Engineering a nanobody against ribosomal protein bS6

The target was small ribosomal subunit protein bS6 from Ignavibacteria: MRRNNYESGVIINATLDDTQIDTIVAKFKELIASNGGDLKNTDLWGRKRLAYIIQKQKVGYYVFFRFEAPSEFILKLERMYKLDENILRFLTLKLDKYALGELEKQTANQALKAEPILETVIAETPEIPETPAAANGDVKEDDK

The starting binder was a nanobody of 112 residues: EVQLVESGGGLVQAGGSLRLSCVASGIDVSKHVMAWYRQPPGNERDWVATIIGSFLDYADSVKGRFTVSRDNAKNTLYLQMNSLEPEDTATYYCWDVDSDIWGQGTLVTVSS

This is the structural model for those sequences.
């Protein structure tokens, strides 16, 4: 059985409260574990302003799962992401030896979140690009 | 204190390639939502690409031709632009979404 190292990034609907988000994160951690995956790290980046609007949302909750798993599991993982209405975007990348070395080096040096240097080979289809007028930086002060 | 400096723009023939750089200071680009935008002459800024951690996303108009990447040791983002077309002519901006700081932009002109 071919096993690979993966990092799977997910943008969760940030209008959910923290308990609801924790439940979704726990669901996918369990999905990984119950399908022969060895979860190495869960990196919660939290709520972040999106670089463009996705499904009418300006904010998303970013989570990154790093795990080793059978290669055939990835199809099931991505299907489960698609079925969950609270997953706005996802991207799963296979980590090569260099990317793993960087992650392990970062872990050994400090309890630091994973920061892979990856060959960028996969792109998701963006939904609707927003005009960047709101991103000019002048108008945000009052909204906060 | 946060600064983003784009470079690598210039004049290129259609079908050519350029690599843009965005050197950052005051932040760790590997921990922020970072984006490339472009502003064609006389038009509004358009989203081009996003990078956050290992997550990458591209506008439909550039998929397959442009690649965003990051060099953490140099605290630098790159935008590799291949198969350039005249409609790619624009000022390209790097944006740190978390701090809402933009670079000064670098001009790319694609001649037919």
């Amino acid at each position: 059985m071919r096993r690979n190292n993966y990092e799977s990034g997910v943008i969760i609907n940030a209008t959910l409260d923290d308990t609801q988000i924790d439940t979704i994160v726990a669901k996918f951690k369990e999905l990984i574990a119950s399908n022969g995956g060895d979860l190495k790290n869960t990196d919660l980046w939290g709520r972040k302003r999106l670089a463009y609007i996705i499904q009418k949302q300006k904010v998303g909750y970013y989570v990154f799962f790093r795990f080793e798993a059978p290669s055939e599991f990835i199809l099931k993982l991505e299907r489960m992401y698609k079925l969950d209405e609270n997953i706005l975007r996802f991207l799963t990348l296979k980590l090569d030896k260099y990317a793993l070395g960087e992650l392990e080096k970062q872990t050994a040096n400090q309890a630091l979140k994973a920061e892979p240097i990856l060959e960028t080979v996969i792109a998701e289809t963006p939904e609707i690009p927003e005009t960047p007028a709101a991103a000019n930086g002048d108008v945000k002060e009052d909204d906060k | 204190e946060v600064q983003l400096v784009e470079s690598g723009g210039g004049l290129v023939q259609a079908g050519g390639s350029l690599r843009l750089s965005c050197v950052a200071s005051g932040i760790d680009v590997s921990k922020h939502v970072m984006a490339w935008y472009r502003q064609p002459p006389g038009n509004e800024r358009d989203w081009v690409a996003t990078i956050i951690g290992s997550f990458l996303d591209y506008a439909d108009s550039v998929k397959g031709r442009f690649t965003v990447s990051r060099d953490n040791a140099k605290n630098t983002l790159y935008l590799q632009m291949n198969s350039l077309e005249p409609e790619d002519t624009a000022t390209y901006y790097c944006w740190d979404v978390d701090s809402d700081i933009w670079g000064q932009g670098t001009l790319v002109t694609v001649s037919s």

The site lay mainly on the target's strands. Target Gly9, Ile11, Phe64, Phe90 and Leu91 formed a nonpolar patch, accompanied by acidic Glu7 and Asp43, basic Lys48, Arg49 and Arg89, and a loop bearing Ala51 and Tyr52. Numbering is sequential along each chain, not by an antibody scheme, and residues are the binder's unless assigned to the target. All structures were computed, so every effect on binding is a prediction rather than a measurement. Each round started from the best design so far, called the parent.

Round 1 introduced p.Ser30Glu + p.His32Asn + p.Gly53Lys, replacing two CDR1 residues and one CDR2 residue that only grazed target Trp45. The variant was predicted to bind more tightly and became the parent. Lys53 formed salt bridges with target Glu7 and Asp43 and lay against target Trp45 and Phe64, while Glu30 and Asn32 stayed marginal. Lysine's long hydrocarbon stem and charged tip probably suited aromatics beside acids, although this round did not separate the three mutations.

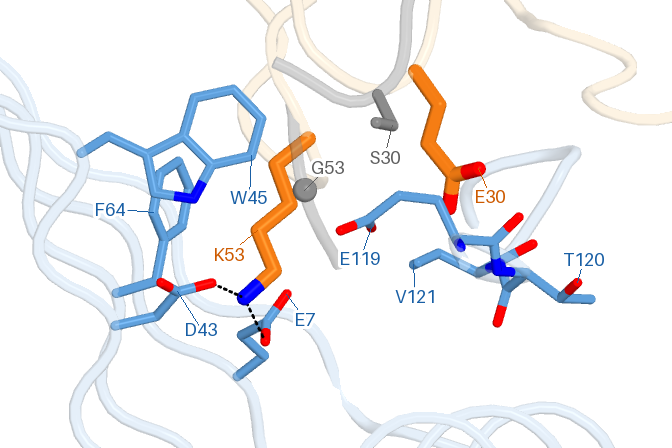
Mutations p.Gly53Lys and p.Ser30Glu, with old side chains gray, new ones orange, and target residues including Glu7, Asp43, Trp45 and Phe64 blue. Dashes in these pictures mark polar contacts in a single prediction; some don't hold up in repeat predictions, and the text doesn't count them.

Round 2 tested p.Ser54Leu + p.Phe55Trp + p.Asp98Glu. Ser54 had hydrogen-bonded to target Glu7, Phe55 had covered the nonpolar patch, and Asp98 in CDR3 had paired with target Lys48. Once mutated, the nanobody became a far weaker predicted binder. Trp55 kept the same partners, but Leu54 lost the hydrogen bond, and Glu98 traded the salt bridge for a bond to the backbone of target Arg49. The binder shifted, breaking the bond from framework Tyr37 to the backbone of target Ala51. These polar losses plausibly added up.

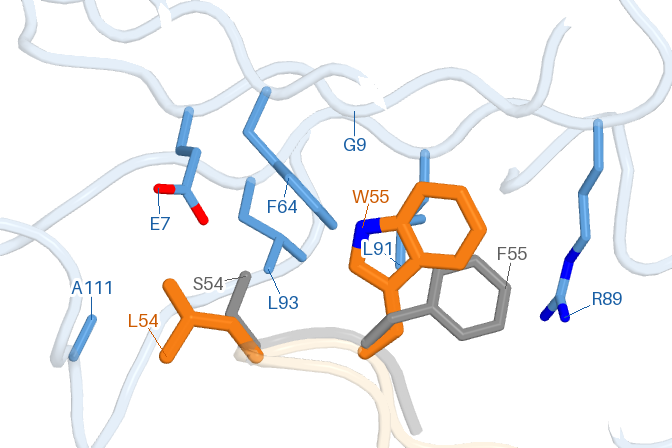
Mutations p.Phe55Trp and p.Ser54Leu with target Glu7, Phe64 and Leu91.

Round 3 combined p.Val33Ala + p.Lys53Gly + p.Val97Leu. Val33 in CDR1 had rested on target Lys48, Lys53 had bridged the two acids, and Val97 in CDR3 had touched target Arg49 and Ala51. Predicted binding afterward was far weaker. No reliable arrangement of the complex emerged, so new contacts could not be read, though removing the lysine side chain was a likely contributor.

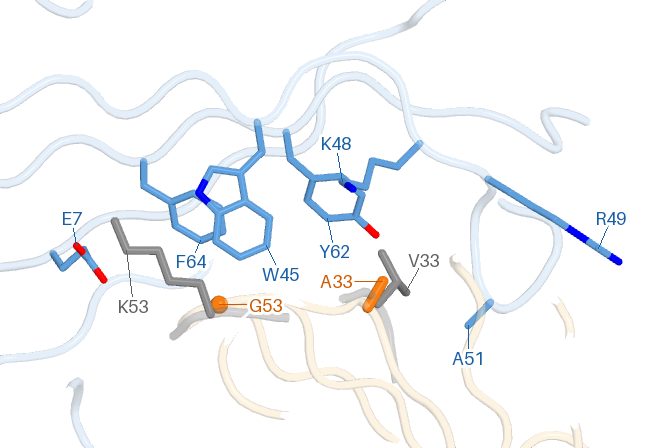
Mutations p.Lys53Gly and p.Val33Ala, overlaid on the parent's pose, with target Glu7, Trp45 and Lys48.

Round 4 made p.Val33Asp + p.Lys53Gln + p.Leu56Thr, altering the same contacts at positions 33 and 53 and a light touch of Leu56 on target Leu91. This made computed binding far weaker, and the binder could not be placed with confidence. Neutral glutamine cannot reproduce lysine's salt bridges, which may explain part of the loss.

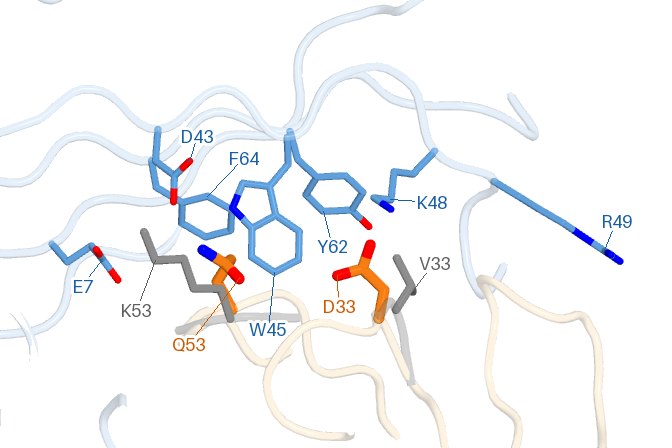
Mutations p.Lys53Gln and p.Val33Asp, overlaid on the parent's pose, with target Glu7, Asp43 and Lys48.

Round 5 applied p.Val33Thr alone, at the contact with target Lys48. The variant performed better than the parent in the prediction and replaced it. Thr33 only brushed target Lys48 and Arg49, but the binder resettled so that Ile52 reached target Lys48. A polar side chain of valine's size may have suited these charged neighbors, or the benefit may have come through the shift.

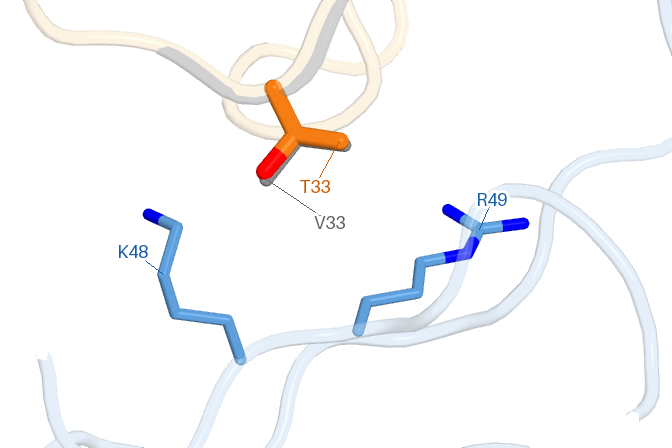
Mutation p.Val33Thr with target Lys48 and Arg49.

Round 6 tested p.Asp57Glu in CDR2, where aspartate had hydrogen-bonded to target Tyr52 and formed a salt bridge with target Arg89. On balance, predicted binding was essentially unaffected, and the parent stayed. Glu57 preserved both interactions, suggesting that the site had room for a longer acid but no need of it.

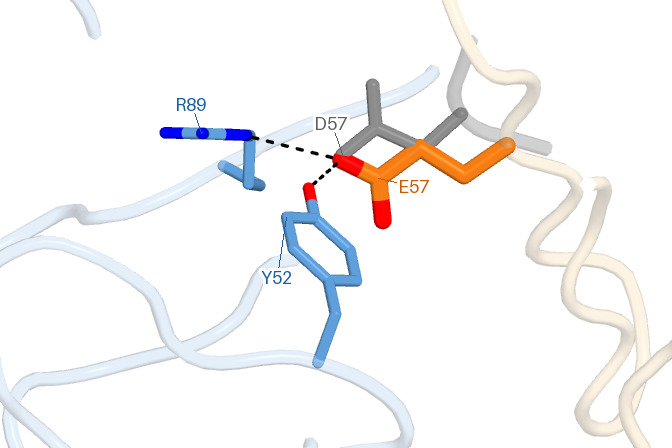
Mutation p.Asp57Glu with target Tyr52 and Arg89.

Round 7 introduced p.Thr50Val + p.Phe55Met + p.Tyr58His, all in CDR2. Thr50 had met target Ala51, Phe55 had occupied the patch, and Tyr58 had no consistent partner. The variant was predicted to bind much like the parent and was not kept. Val50 still met target Ala51, while Met55 retained phenylalanine's partners and added target Val10 and Tyr62. Long, flexible methionine apparently could stand in for the ring.

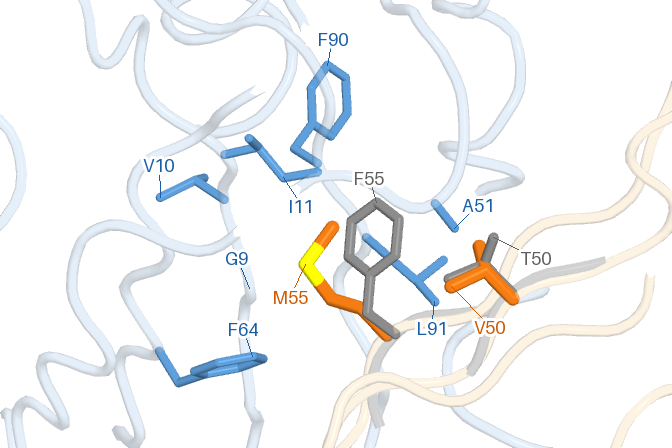
Mutations p.Phe55Met and p.Thr50Val with target Ile11, Ala51 and Phe64.

Round 8 made p.Tyr58Phe, removing a hydroxyl from that unengaged residue. With this mutation, the modeled binder became neither appreciably tighter nor weaker, so Tyr58 remained. Phe58 also found no lasting contact, which probably explained the indifference.

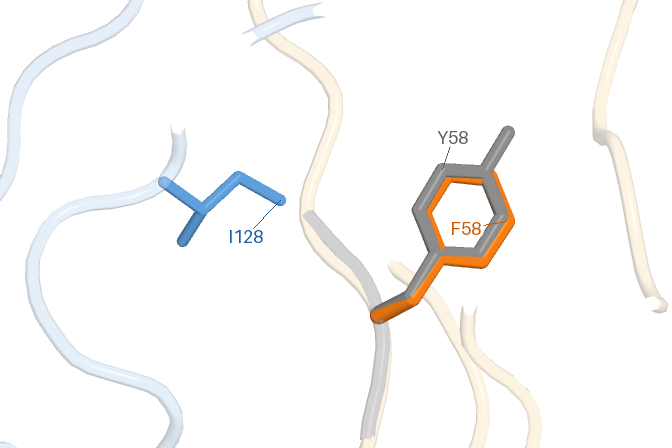
Mutation p.Tyr58Phe with target Ile128.

Round 9 combined p.Thr33Ala + p.Lys53Gly + p.Phe55Trp. Thr33 had skimmed target Lys48 and Arg49, while Lys53 held the acids and Phe55 the patch. Computed binding after these mutations was far weaker, with no trustworthy pose. Losing the salt bridges while enlarging a closely packed ring may have unsettled CDR2.

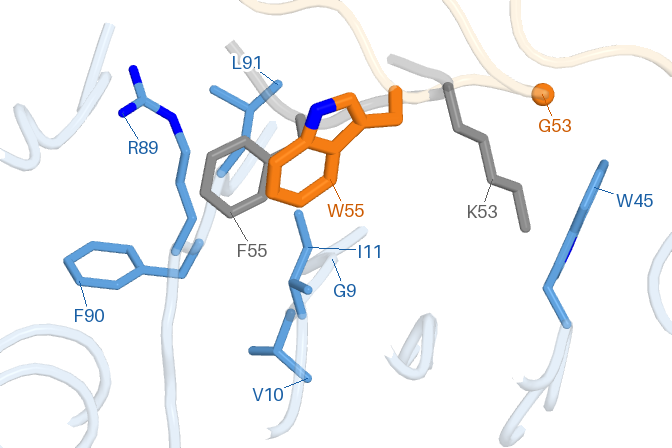
Mutations p.Phe55Trp and p.Lys53Gly with target Ile11, Trp45 and Leu91.

Round 10 isolated p.Lys53Gly, removing the side chain that engaged target Glu7, Asp43, Trp45 and Phe64. Against the target, the variant was predicted to perform worse than the parent. Gly53 made no salt bridges and scarcely reached the aromatics. Lysine thus mattered in its own right, although the larger losses in rounds 3 and 9 suggested that the accompanying mutations had added harm.

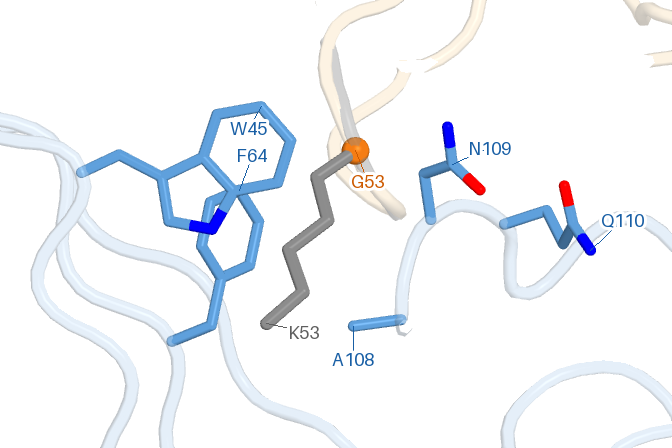
Mutation p.Lys53Gly with target Trp45 and Phe64.

Round 11 tested p.Asp28Pro + p.Thr50Val + p.Leu56Tyr. Asp28 in CDR1 had lacked a regular partner, Thr50 had touched target Ala51, and Leu56 had lain on target Leu91. The result was improved predicted binding, and all three were carried forward. Tyr56 spanned target Leu91 and Leu93, Val50 kept the existing contact, and Pro28 remained unengaged. A broad ring over two leucines offered a plausible explanation, but its share was not isolated.

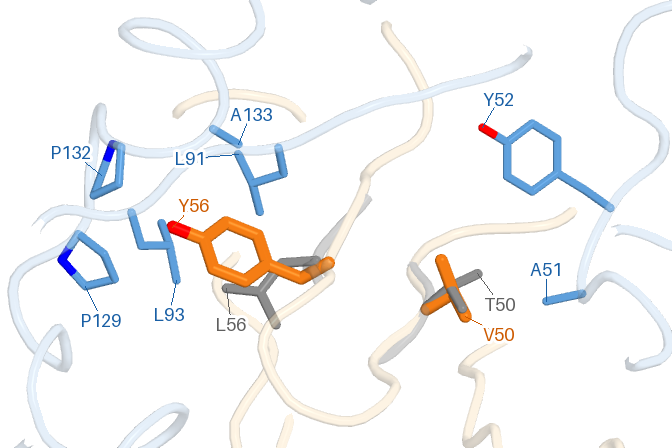
Mutations p.Leu56Tyr and p.Thr50Val with target Ala51, Leu91 and Leu93.

Round 12 applied p.Phe55Val to the ring that now contacted target Ile11, Phe64, Arg89, Phe90 and Leu91. This variant was predicted to bind far more loosely. Val55 reached only target Gly9 and Phe64. Nonpolar character alone was evidently insufficient, probably because valine was too short to cover the patch.

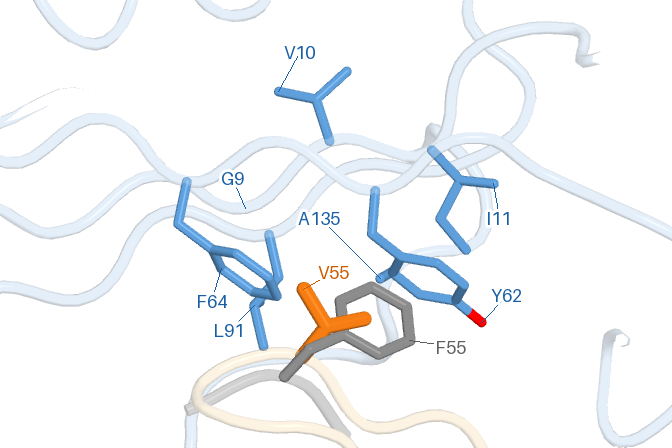
Mutation p.Phe55Val with target Gly9, Ile11, Phe64 and Leu91.

Round 13 made p.Ile52Val + p.Ser54Gly + p.Phe55Trp. Ile52 had nestled against target Trp45, Lys48 and Tyr62, Ser54 had bonded to target Glu7, and Phe55 had filled the patch. With these in place, the nanobody became a weaker predicted binder. Val52 lost target Lys48 and Gly54 lost the hydrogen bond, whereas Trp55 kept the ring's partners and added target Tyr52. The two truncations may have been responsible, though a cost from tryptophan could not be excluded.

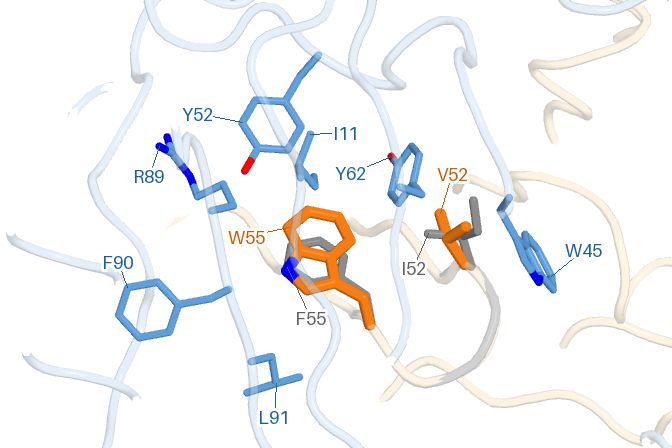
Mutations p.Phe55Trp and p.Ile52Val with target Trp45, Tyr52, Tyr62 and Leu91.

Round 14 introduced p.Val50Leu + p.Asp57Thr + p.Asp98Pro. Val50 had touched target Ala51, Asp57 had held target Tyr52 and Arg89, and Asp98 had paired with target Lys48. The mutations made predicted binding far weaker and left the pose uncertain. Removing two acids that had complemented basic target residues was a likely cause.

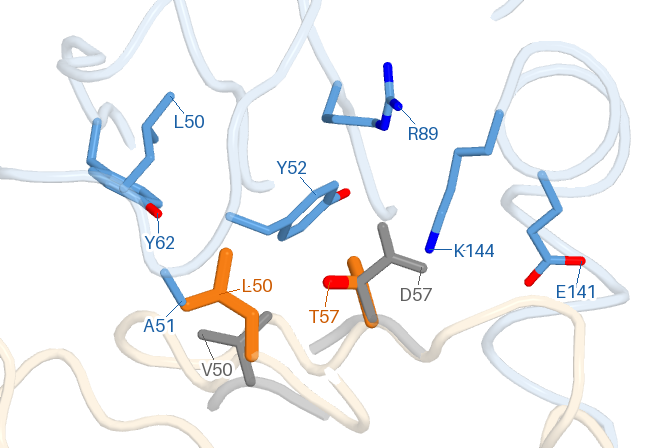
Mutations p.Asp57Thr and p.Val50Leu, overlaid on the parent's pose, with target Ala51, Tyr52 and Arg89.

Round 15 combined p.Lys31Arg + p.Tyr56Asp + p.Tyr58Asp. Lys31 in CDR1 had grazed target Trp45 and Lys48, Tyr56 had covered target Leu91 and Leu93, and Tyr58 had no stable contact. Together they weakened computed binding greatly, and no dependable complex was obtained. Putting a charge where a ring had covered leucines was probably unfavorable, but there were no contacts to confirm it.

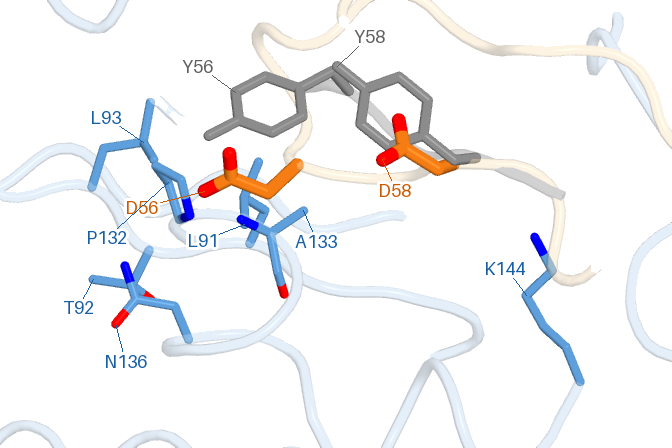
Mutations p.Tyr56Asp and p.Tyr58Asp, overlaid on the parent's pose, with target Leu91 and Leu93.

Round 16 tested p.Ser54Asp at the hydrogen bond to target Glu7. The variant fared worse than the parent in predicted binding. Asp54 still touched that glutamate, but two negative charges now sat close together in place of the bond, and they presumably repelled each other.

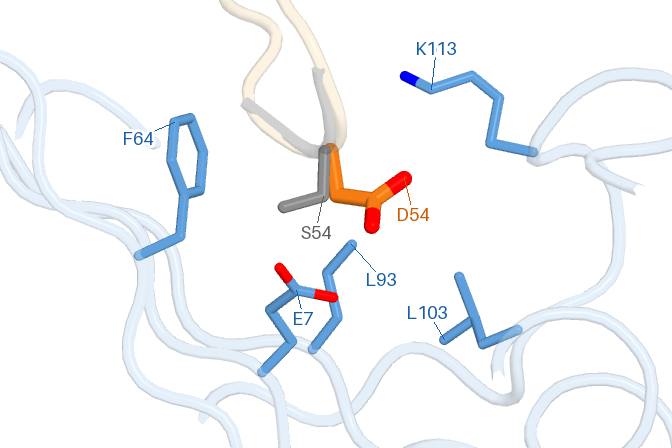
Mutation p.Ser54Asp with target Glu7, Phe64 and Leu93.

Round 17 made p.Pro28Arg + p.Phe55Leu + p.Asp98Tyr, replacing an unengaged proline, the ring on the patch and the acid paired with target Lys48. The net effect was far poorer predicted binding. Neither Arg28 nor Tyr98 found a steady partner, and Leu55 gained target Gly9, Val10 and Tyr62 while losing target Arg89, Phe90 and Leu91. Methionine had kept those last three, so their loss and the missing salt bridge were both plausible causes.

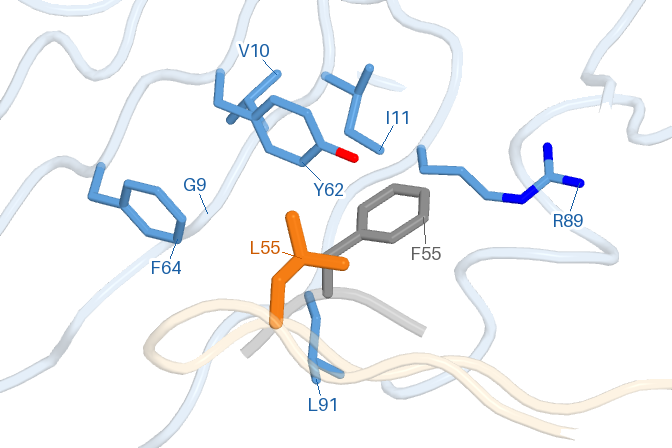
Mutation p.Phe55Leu with target Ile11, Phe64, Arg89 and Leu91.

The best design came from round 11 and carried p.Asp28Pro + p.Ser30Glu + p.His32Asn + p.Val33Thr + p.Thr50Val + p.Gly53Lys + p.Leu56Tyr. It was predicted to bind far better than the start, through a confidently modeled interface.

Its sequence was: EVQLVESGGGLVQAGGSLRLSCVASGIPVEKNTMAWYRQPPGNERDWVAVIIKSFYDYADSVKGRFTVSRDNAKNTLYLQMNSLEPEDTATYYCWDVDSDIWGQGTLVTVSS

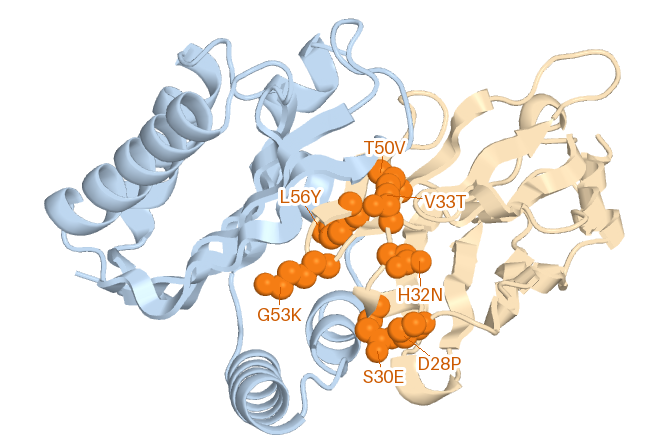
The final complex, with the target pale blue, the binder pale orange, and side chains differing from the start as orange spheres.

The predictions favored an interface centered on CDR2: lysine at 53 for target Glu7 and Asp43, a small neutral hydrogen-bonding residue at 54, and a long nonpolar side chain at 55, where phenylalanine served and methionine appeared tolerable. Ile52 and Tyr56 extended the packing, and either acid at 57 complemented target Arg89. Threonine was preferred to valine at 33. Around this core, Tyr37, Trp47, Val50, Trp95 and Val97 held the target stretch from Arg49 to Tyr52, while Asp98 and Asp100 paired with target Lys48 and Arg49.

The predictions disfavored glycine at 53, aspartate at 54 and valine at 55, each tested alone. With less certainty, since the mutations came in groups, they also argued against tryptophan or leucine at 55, an acid at 56, and removing the acids at 57 and 98.